# Mutational analysis of a minibinder against a Kunitz-type protease inhibitor

The target was the Kunitz-type serine protease inhibitor LmKTT-1c-like from Galleria mellonella.

Target sequence, possibly a single domain of the protein: MYKLIVLMAFLFLHATACDDDDEDDDEPDICNLRLDVGSGSESITRYGFIGSRGCIPFTYKGNGGNANNFSTRSACHRFCIY

Starting minibinder: SNSAASALADALEVRRLLREAIRKMRRKGIPDDQIALVTRYFSTMKNKKKAKRQLRKLIDVIDALPSDSAS

Modelled complex:
Amino acid sequence: MYKLIVLMAFLFLHATACDDDDEDDDEPDICNLRLDVGSGSESITRYGFIGSRGCIPFTYKGNGGNANNFSTRSACHRFCIY
Amino acid sequence: SNSAASALADALEVRRLLREAIRKMRRKGIPDDQIALVTRYFSTMKNKKKAKRQLRKLIDVIDALPSDSAS
């Protein structure tokens, strides 16, 4: 009798032991955030990561945006690639 | 609550790491607008375990940046 309970618990633990416990976490890592030029009237060169393209420059407008926005290419490379 | 204690510990560690990261970013000359974007990202992140991992990586990256604060 306990053998079936242990087996069912073991199967259940394997199903829940998948690394999907972050499944409800759809918050992208910084490197997976969409590049966002923001708003405003500035023209600031920033670097952001795009998976197939690496760290690329974009013109940031100075307000808003998101954390996929690095002041140097080196910072973007170290955070998103290395 | 075991999960409540774990969640509190994670949240406290995130706040501590974020304060450390902000101080280091300022010392390295990171622009204030970029610091604000990073702060908002981590302050609003629900998954505190993920936040800790990314903050620790961020601090390592900040430490490795050149300290050229050419004004």

All structures and effects on binding described here were predicted by computation, not measured.

## 1. M45N+Q54N

The M45N+Q54N variant was predicted to bind more weakly than the starting design, which remained the current lead. In the binder's third helix, Gln54 had rested against target Asp29 and hydrogen-bonded to the Ile30 backbone; the shorter Asn54 only grazed Pro28 and Asp29. In the preceding binder loop, Asn45 lost methionine's faint contact with target Glu27. The binder shifted, and its Tyr41 and Lys46 lost hydrogen bonds. Insufficient reach at position 54 was a plausible cause, although the mutations were not tested separately.

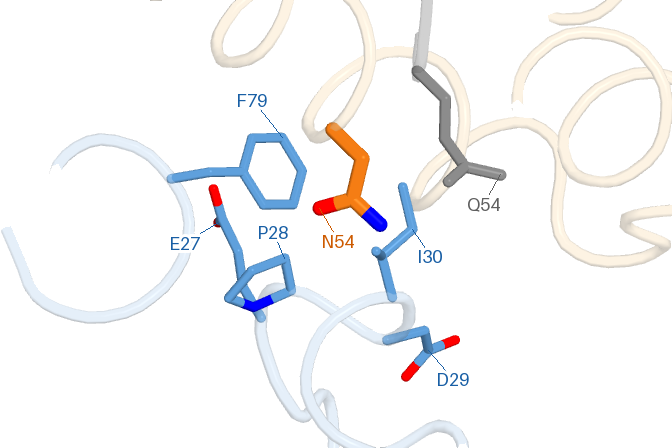
Q54N near target Pro28, Asp29 and Ile30, with the old side chain in gray, the new one in orange and target residues in blue. The close-ups each come from a single predicted structure, whose polar contacts are dashed; a bond that most other predictions lack is treated as absent in the text.

## 2. R40A+K46R

With R40A+K46R, predicted binding was reduced, and the variant was set aside. In the binder loop, Arg46 kept lysine's backbone hydrogen bond to target Glu27 and added a salt bridge to it, but no longer packed against it. Binder Lys50 also lost its salt bridge to target Asp25. Position 40, in the second helix, made no lasting target contact as either residue, so any cost of alanine there may have been indirect.

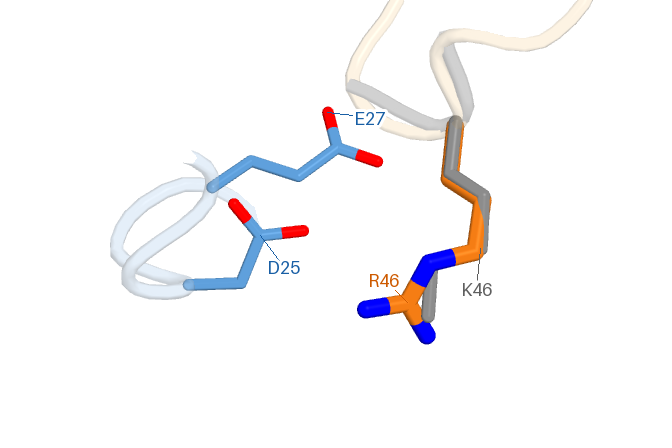
K46R beside target Asp25 and Glu27, with the old binder superimposed on the new pose.

## 3. P31V+M45F

P31V+M45F was expected to reduce affinity and was not retained. Both positions lay in binder loops. Pro31 had rested on target Ser71, whereas Val31 merely brushed target Arg46. Phe45 made fuller contact with target Glu27 than methionine had, but binder Asn47 lost its backbone hydrogen bond to that residue. An aromatic ring beside a glutamate may have been poor compensation for these losses.

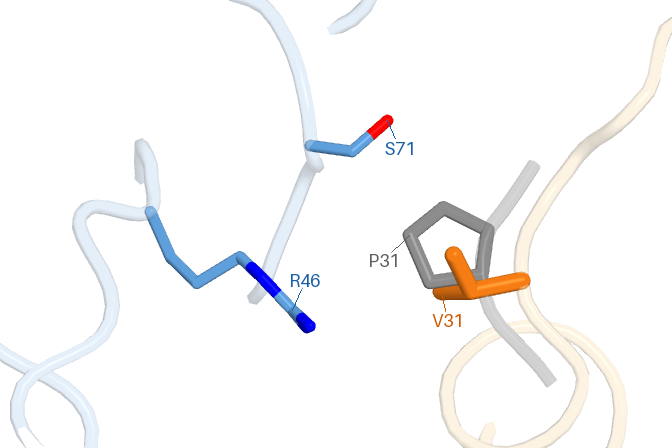
P31V with target Arg46 and Ser71.

## 4. L37Q

The single mutation L37Q was predicted to be harmful, so leucine stayed. From the second helix, Leu37 had lain against Gly65, Asn66 and Asn69 in a target loop. Gln37 lost the Asn69 contact and gained no hydrogen bond, while binder Pro31 and Gln34 lost contacts around target Phe70 and Ser71. The longer side chain probably placed its amide where no partner could repay the cost of shedding water.

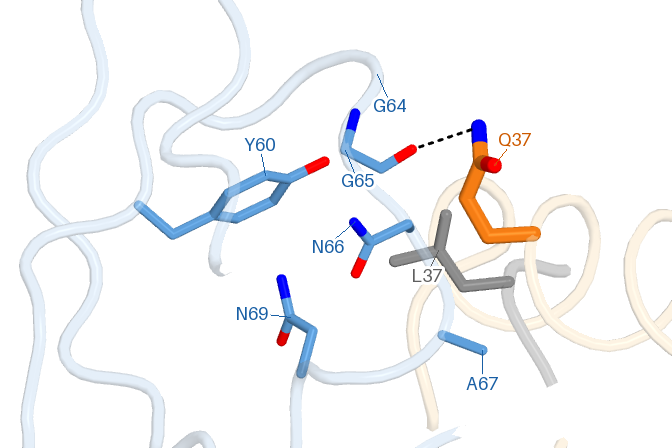
L37Q beside target Gly65, Asn66 and Asn69.

## 5. R19M+K46R

R19M+K46R was predicted to bind more tightly and became the current lead. Binder Arg46 preserved both the backbone hydrogen bond and the packing that lysine had made with target Glu27, and added a salt bridge. Its broad guanidinium group is well suited to pairing with a carboxylate. Position 19, in the first helix, had no persistent target contact before or after. Since K46R had also appeared in variant 2, the accompanying mutation evidently mattered, and the gain could not be assigned to arginine alone.

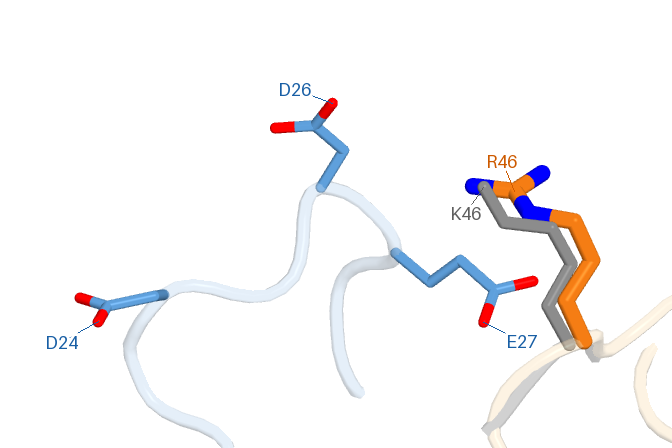
K46R with target Asp24, Asp26 and Glu27.

## 6. Q54E

Predicted binding was greatly reduced by Q54E, which was discarded. Glutamate resembles glutamine in size, but its charged side chain cannot donate a hydrogen bond. The bond to the target Ile30 backbone disappeared, and the new negative charge sat close to target Asp29. Binder Lys57 also lost its hydrogen bond to the backbone of target Tyr82. Repulsion and the missing donor probably acted together.

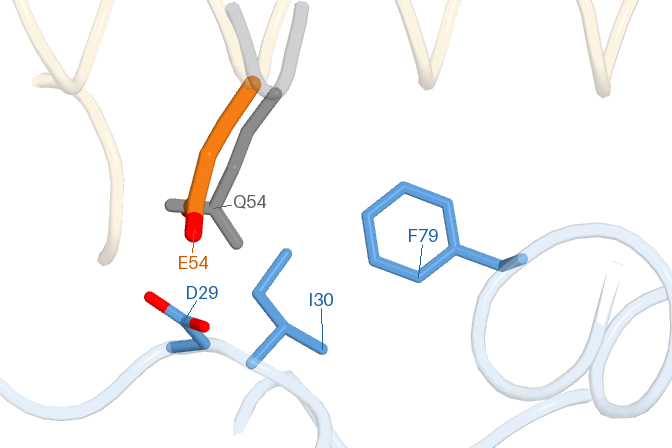
Q54E among target Asp29, Ile30 and Phe79.

## 7. L37I+R46H

L37I+R46H was predicted to bind far more weakly than the current lead and was dropped. Binder Ile37, branched nearer the backbone than leucine, touched target Asn66 but no longer Gly65 or Asn69. Binder His46, shorter than arginine and usually neutral, kept the backbone hydrogen bond and packing at target Glu27 without the salt bridge. The binder also moved, breaking the salt bridge from its Asp33 to target Arg46 along with packing by its Pro31 and Gln34. Either mutation could have contributed.

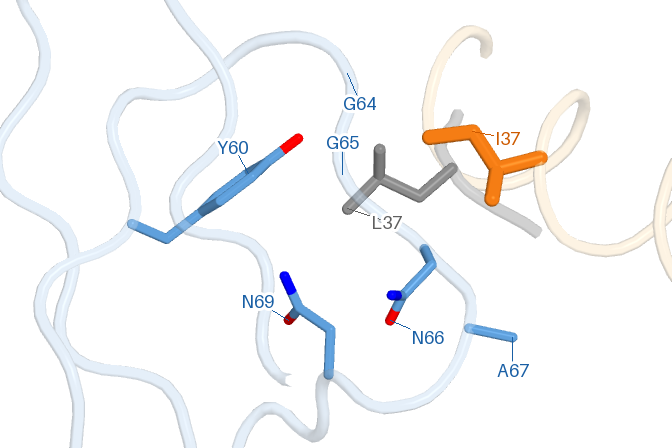
L37I beside target Gly65, Asn66 and Asn69.

## 8. D33L+Q34I

The pair D33L+Q34I was predicted to be very harmful and was rejected. In the second helix, Asp33 had formed a salt bridge with target Arg46, while Gln34 had hydrogen-bonded to target Asn69 and Ser71 and lain against Phe70. The variant could not be placed reliably on the target, so its contacts were unknown. Hydrocarbon side chains cannot reproduce those polar interactions, which probably accounted for the result.

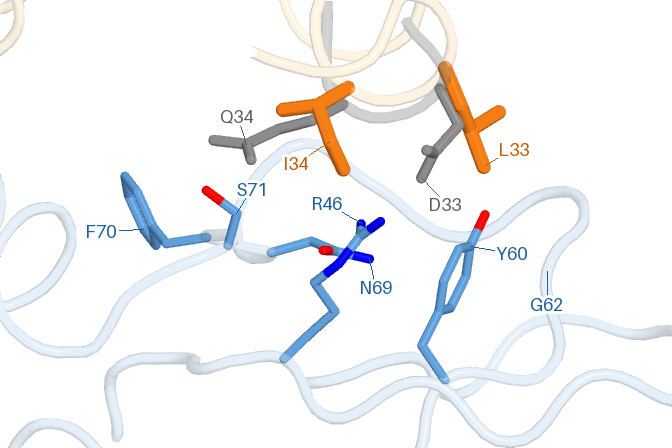
D33L+Q34I overlaid on the earlier design's pose, near target Arg46, Asn69, Phe70 and Ser71.

## 9. Q34M+L37F

Q34M+L37F was expected to reduce affinity sharply, and the current lead stood. No dependable model of the complex emerged. Methionine lacked the amide through which binder Gln34 had engaged target Asn69 and Ser71, and phenylalanine may have been too bulky for leucine's place against Gly65 and Asn66. The loss of Gln34, shared with variant 8, suggested an important role without isolating it.

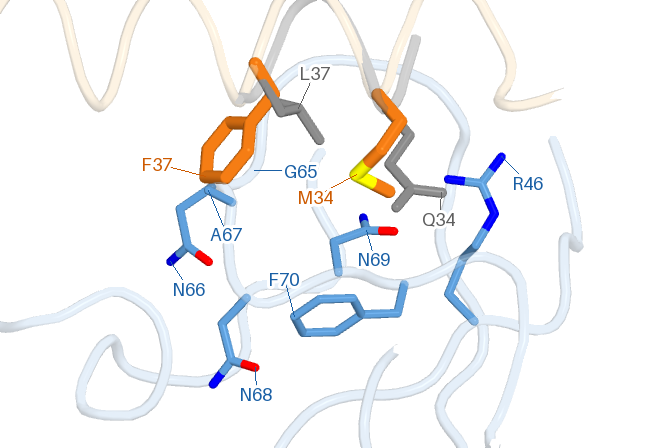
Q34M+L37F overlaid on the earlier design's pose, near target Gly65, Asn66, Asn69 and Phe70.

## 10. N47R

For N47R, predicted binding was much reduced, and asparagine was kept. In the binder loop, Asn47 had nestled against target Asp25, hydrogen-bonding to it and, through its own backbone, to Glu27. Arginine might have seemed a natural match for this acidic stretch, yet the variant's position on the target was uncertain. The loop may have needed asparagine's compact shape or backbone preferences more than an extra charge.

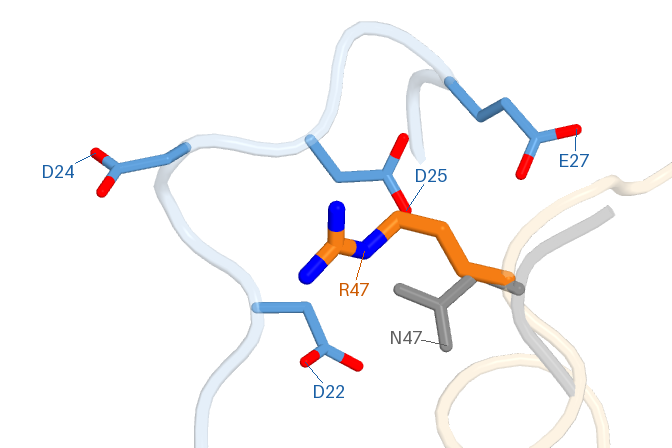
N47R overlaid on the earlier design's pose, with target Asp22, Asp24, Asp25 and Glu27.

## 11. R46Q

The R46Q variant was predicted to bind more weakly and went no further. Binder Gln46 retained the backbone hydrogen bond to target Glu27, but arginine's salt bridge and packing were gone. Binder Gln54 also lost its bond to the target Ile30 backbone. As a single mutation, this supported a contribution from the arginine side chain itself, probably through charge and reach.

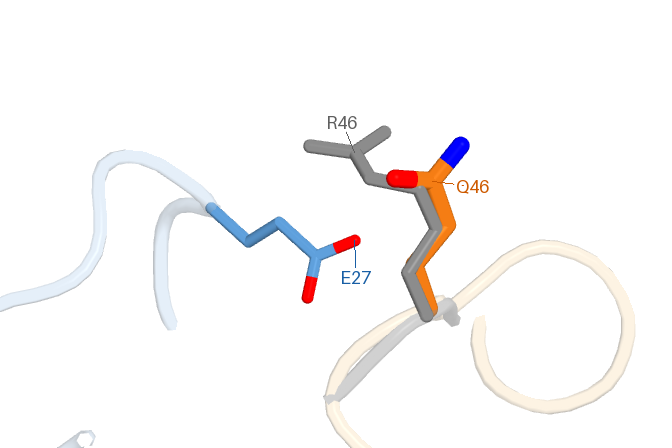
R46Q beside target Glu27, with the old binder superimposed on the new pose.

## 12. V61I

V61I was predicted to be strongly harmful and was not adopted. In the third helix, Ile61 lay against target Arg78 and Phe79, just as valine had. Elsewhere, binder Ala64 lost contact with Arg78, and binder Gln54 lost its hydrogen bond to target Ile30. The extra carbon may have wedged the facing helices apart, although the contacts at position 61 did not explain so large an effect.

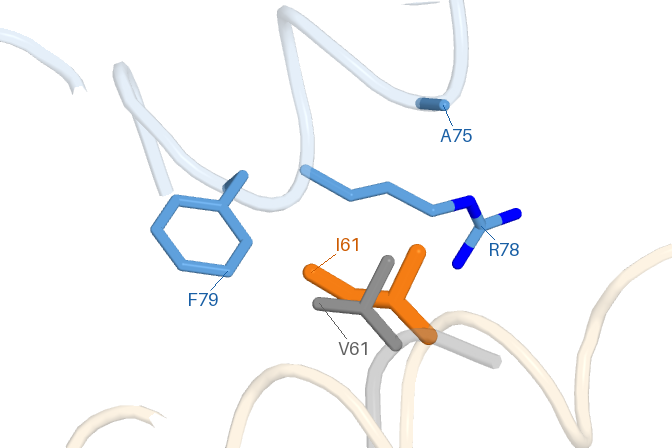
V61I against target Ala75, Arg78 and Phe79.

## 13. I35V+L37N

With I35V+L37N, predicted binding was improved, and both mutations entered the current lead. Where leucine had offered only packing, binder Asn37 hydrogen-bonded to the backbone of target Gly64 and Asn66 while still resting on Asn66. Binder Asp33, Gln34 and Tyr41 gained packing against target Tyr60, Arg46 and Asp29, respectively, although binder Pro31 left target Ser71.

Asparagine is one methylene shorter than the glutamine of variant 4, which apparently put its amide in register with the loop backbone. Binder position 35 had no stable target contact as either residue, but an indirect contribution could not be excluded.

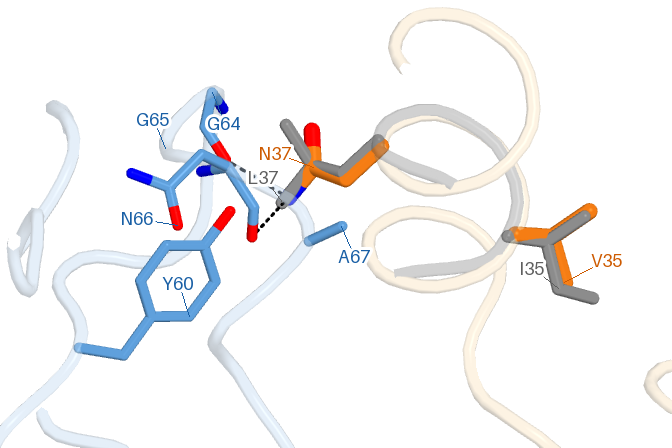
I35V+L37N near target Tyr60, Gly64, Gly65 and Asn66, with the old binder superimposed on the new pose.

## 14. S71Q

S71Q, at the binder's C terminus, was expected to enhance affinity and was carried forward into the current lead. Neither serine nor glutamine engaged the target consistently. Elsewhere, binder Arg46 gained a salt bridge to target Asp26, and binder Lys50 settled against target Asp29. These additions suited the acidic segment, but how the terminal mutation might have produced them was unclear.

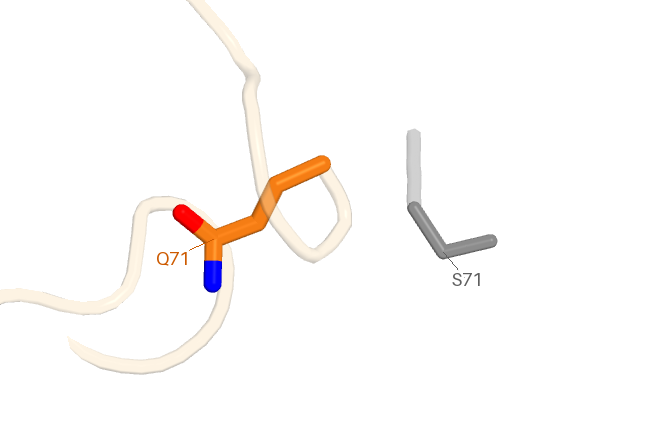
S71Q, with the old binder superimposed on the new pose and no target residue near enough to draw.

## 15. Y41D

The Y41D variant was predicted to bind much more weakly, so tyrosine was retained. From the second helix, Tyr41 had hydrogen-bonded to the backbone of target Pro28 and Ile30 and packed among target Asp29, Ile30, Leu33 and Ala67. Asp41 touched target Leu33, Asn66 and Ala67 and bonded to the Ala67 backbone, but no longer reached Pro28 through Ile30.

Binder Arg46 lost its salt bridges to target Asp26 and Glu27, and binder Gln34 lost a hydrogen bond to target Ser71. New contacts from binder Gln54 and Gln71 did not compensate. Removing the ring and adding negative charge near an acidic surface were both likely costs.

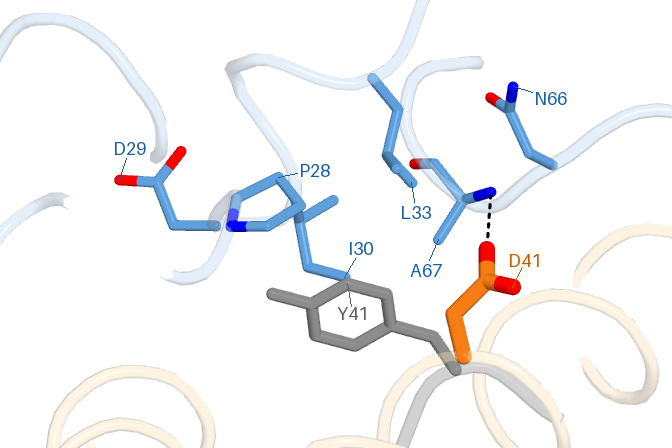
Y41D among target Pro28, Asp29, Ile30, Leu33, Asn66 and Ala67.

## 16. S6E+L12I

S6E+L12I left predicted binding essentially unchanged and did not replace the current lead. Both positions lay in the binder's first helix and had no sustained target contact before or after mutation. This probably explained why a new charge and altered branching had little net effect.

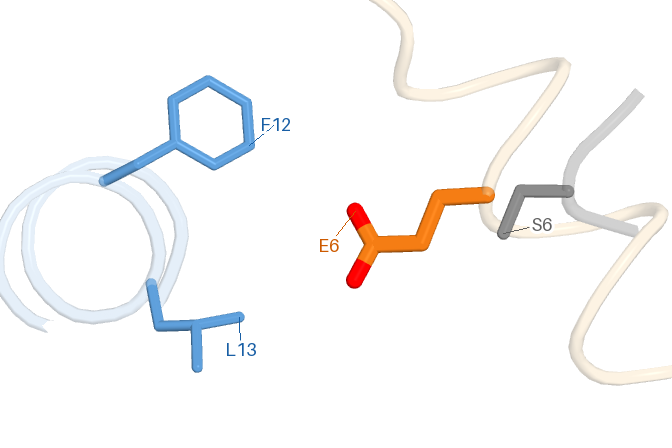
S6E with target Phe12 and Leu13.

## 17. N2P+R15E

N2P+R15E was predicted to be harmless, but offered no clear gain and was not kept. Neither first-helix position engaged the target steadily in either form. Proline is often tolerated at the start of a helix, and the charge reversal at position 15 was presumably too remote from the interface to matter.

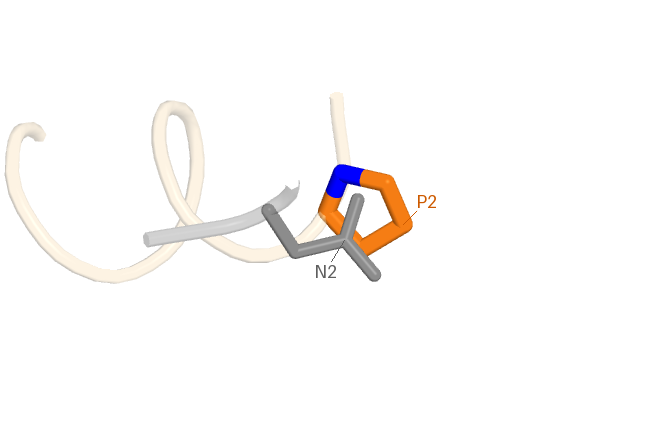
N2P, with no target residue close enough to show.

## 18. R15E+T39I

With R15E+T39I, predicted binding was about the same, and the current lead stayed in place. Position 15 again made no lasting target contact. Position 39 belonged to the binder's second helix, which carried much of the interface, but neither threonine nor isoleucine there held a target contact, consistent with the neutral result.

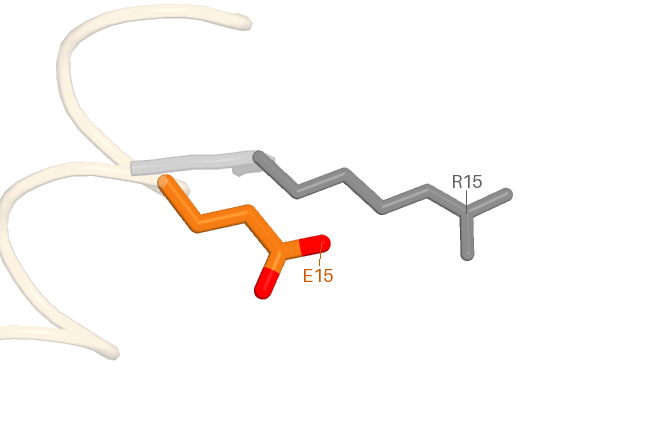
R15E, with no target residue within drawing distance.

## What the predictions favored

The best design was variant 14, which carried R19M+I35V+L37N+K46R+S71Q. It was predicted to bind far more tightly than the starting design, and its interface was modelled with confidence.

Final sequence: SNSAASALADALEVRRLLMEAIRKMRRKGIPDDQVANVTRYFSTMRNKKKAKRQLRKLIDVIDALPSDSAQ

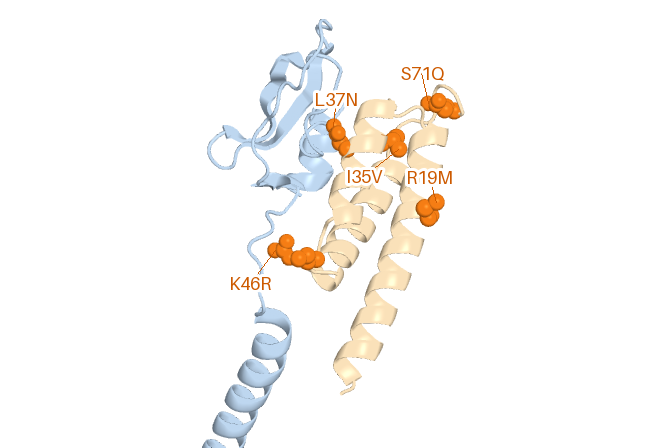
The whole final complex, with the target in pale blue, the binder in pale orange and side chains that differ from the start as orange spheres.

Along the target's acidic segment, Asp24 to Asp29, the predictions favored long, positively charged side chains at particular binder positions. Arg46 paired with target Asp24, Asp26 and Glu27, and Lys50 with Asp25 and Asp29, while position 47 fared better as asparagine than as arginine.

Exposed target backbone called for hydrogen-bonding groups of matching reach: binder Tyr41 at Pro28 and Ile30, Gln54 at Ile30, Asn37 at Gly64 and Asn66 and, in the final model, Arg40 at Gly65. Nearby, the favored arrangement kept an acid at binder position 33 for target Arg46 and an amide at position 34 for target Ser71. Packing came from binder Tyr41 and Phe42 around target Ile30, and from binder Lys57, Leu58 and the compact Val61 around target Phe79.

The predictions argued against acidic residues at binder positions 41 and 54, loss of charge at 46, hydrophobic replacement of the pair at 33 and 34, glutamine at 37, and even the modest enlargement of Val61 to isoleucine. Overall, they favored a binder whose side chains matched this target in length as well as in charge.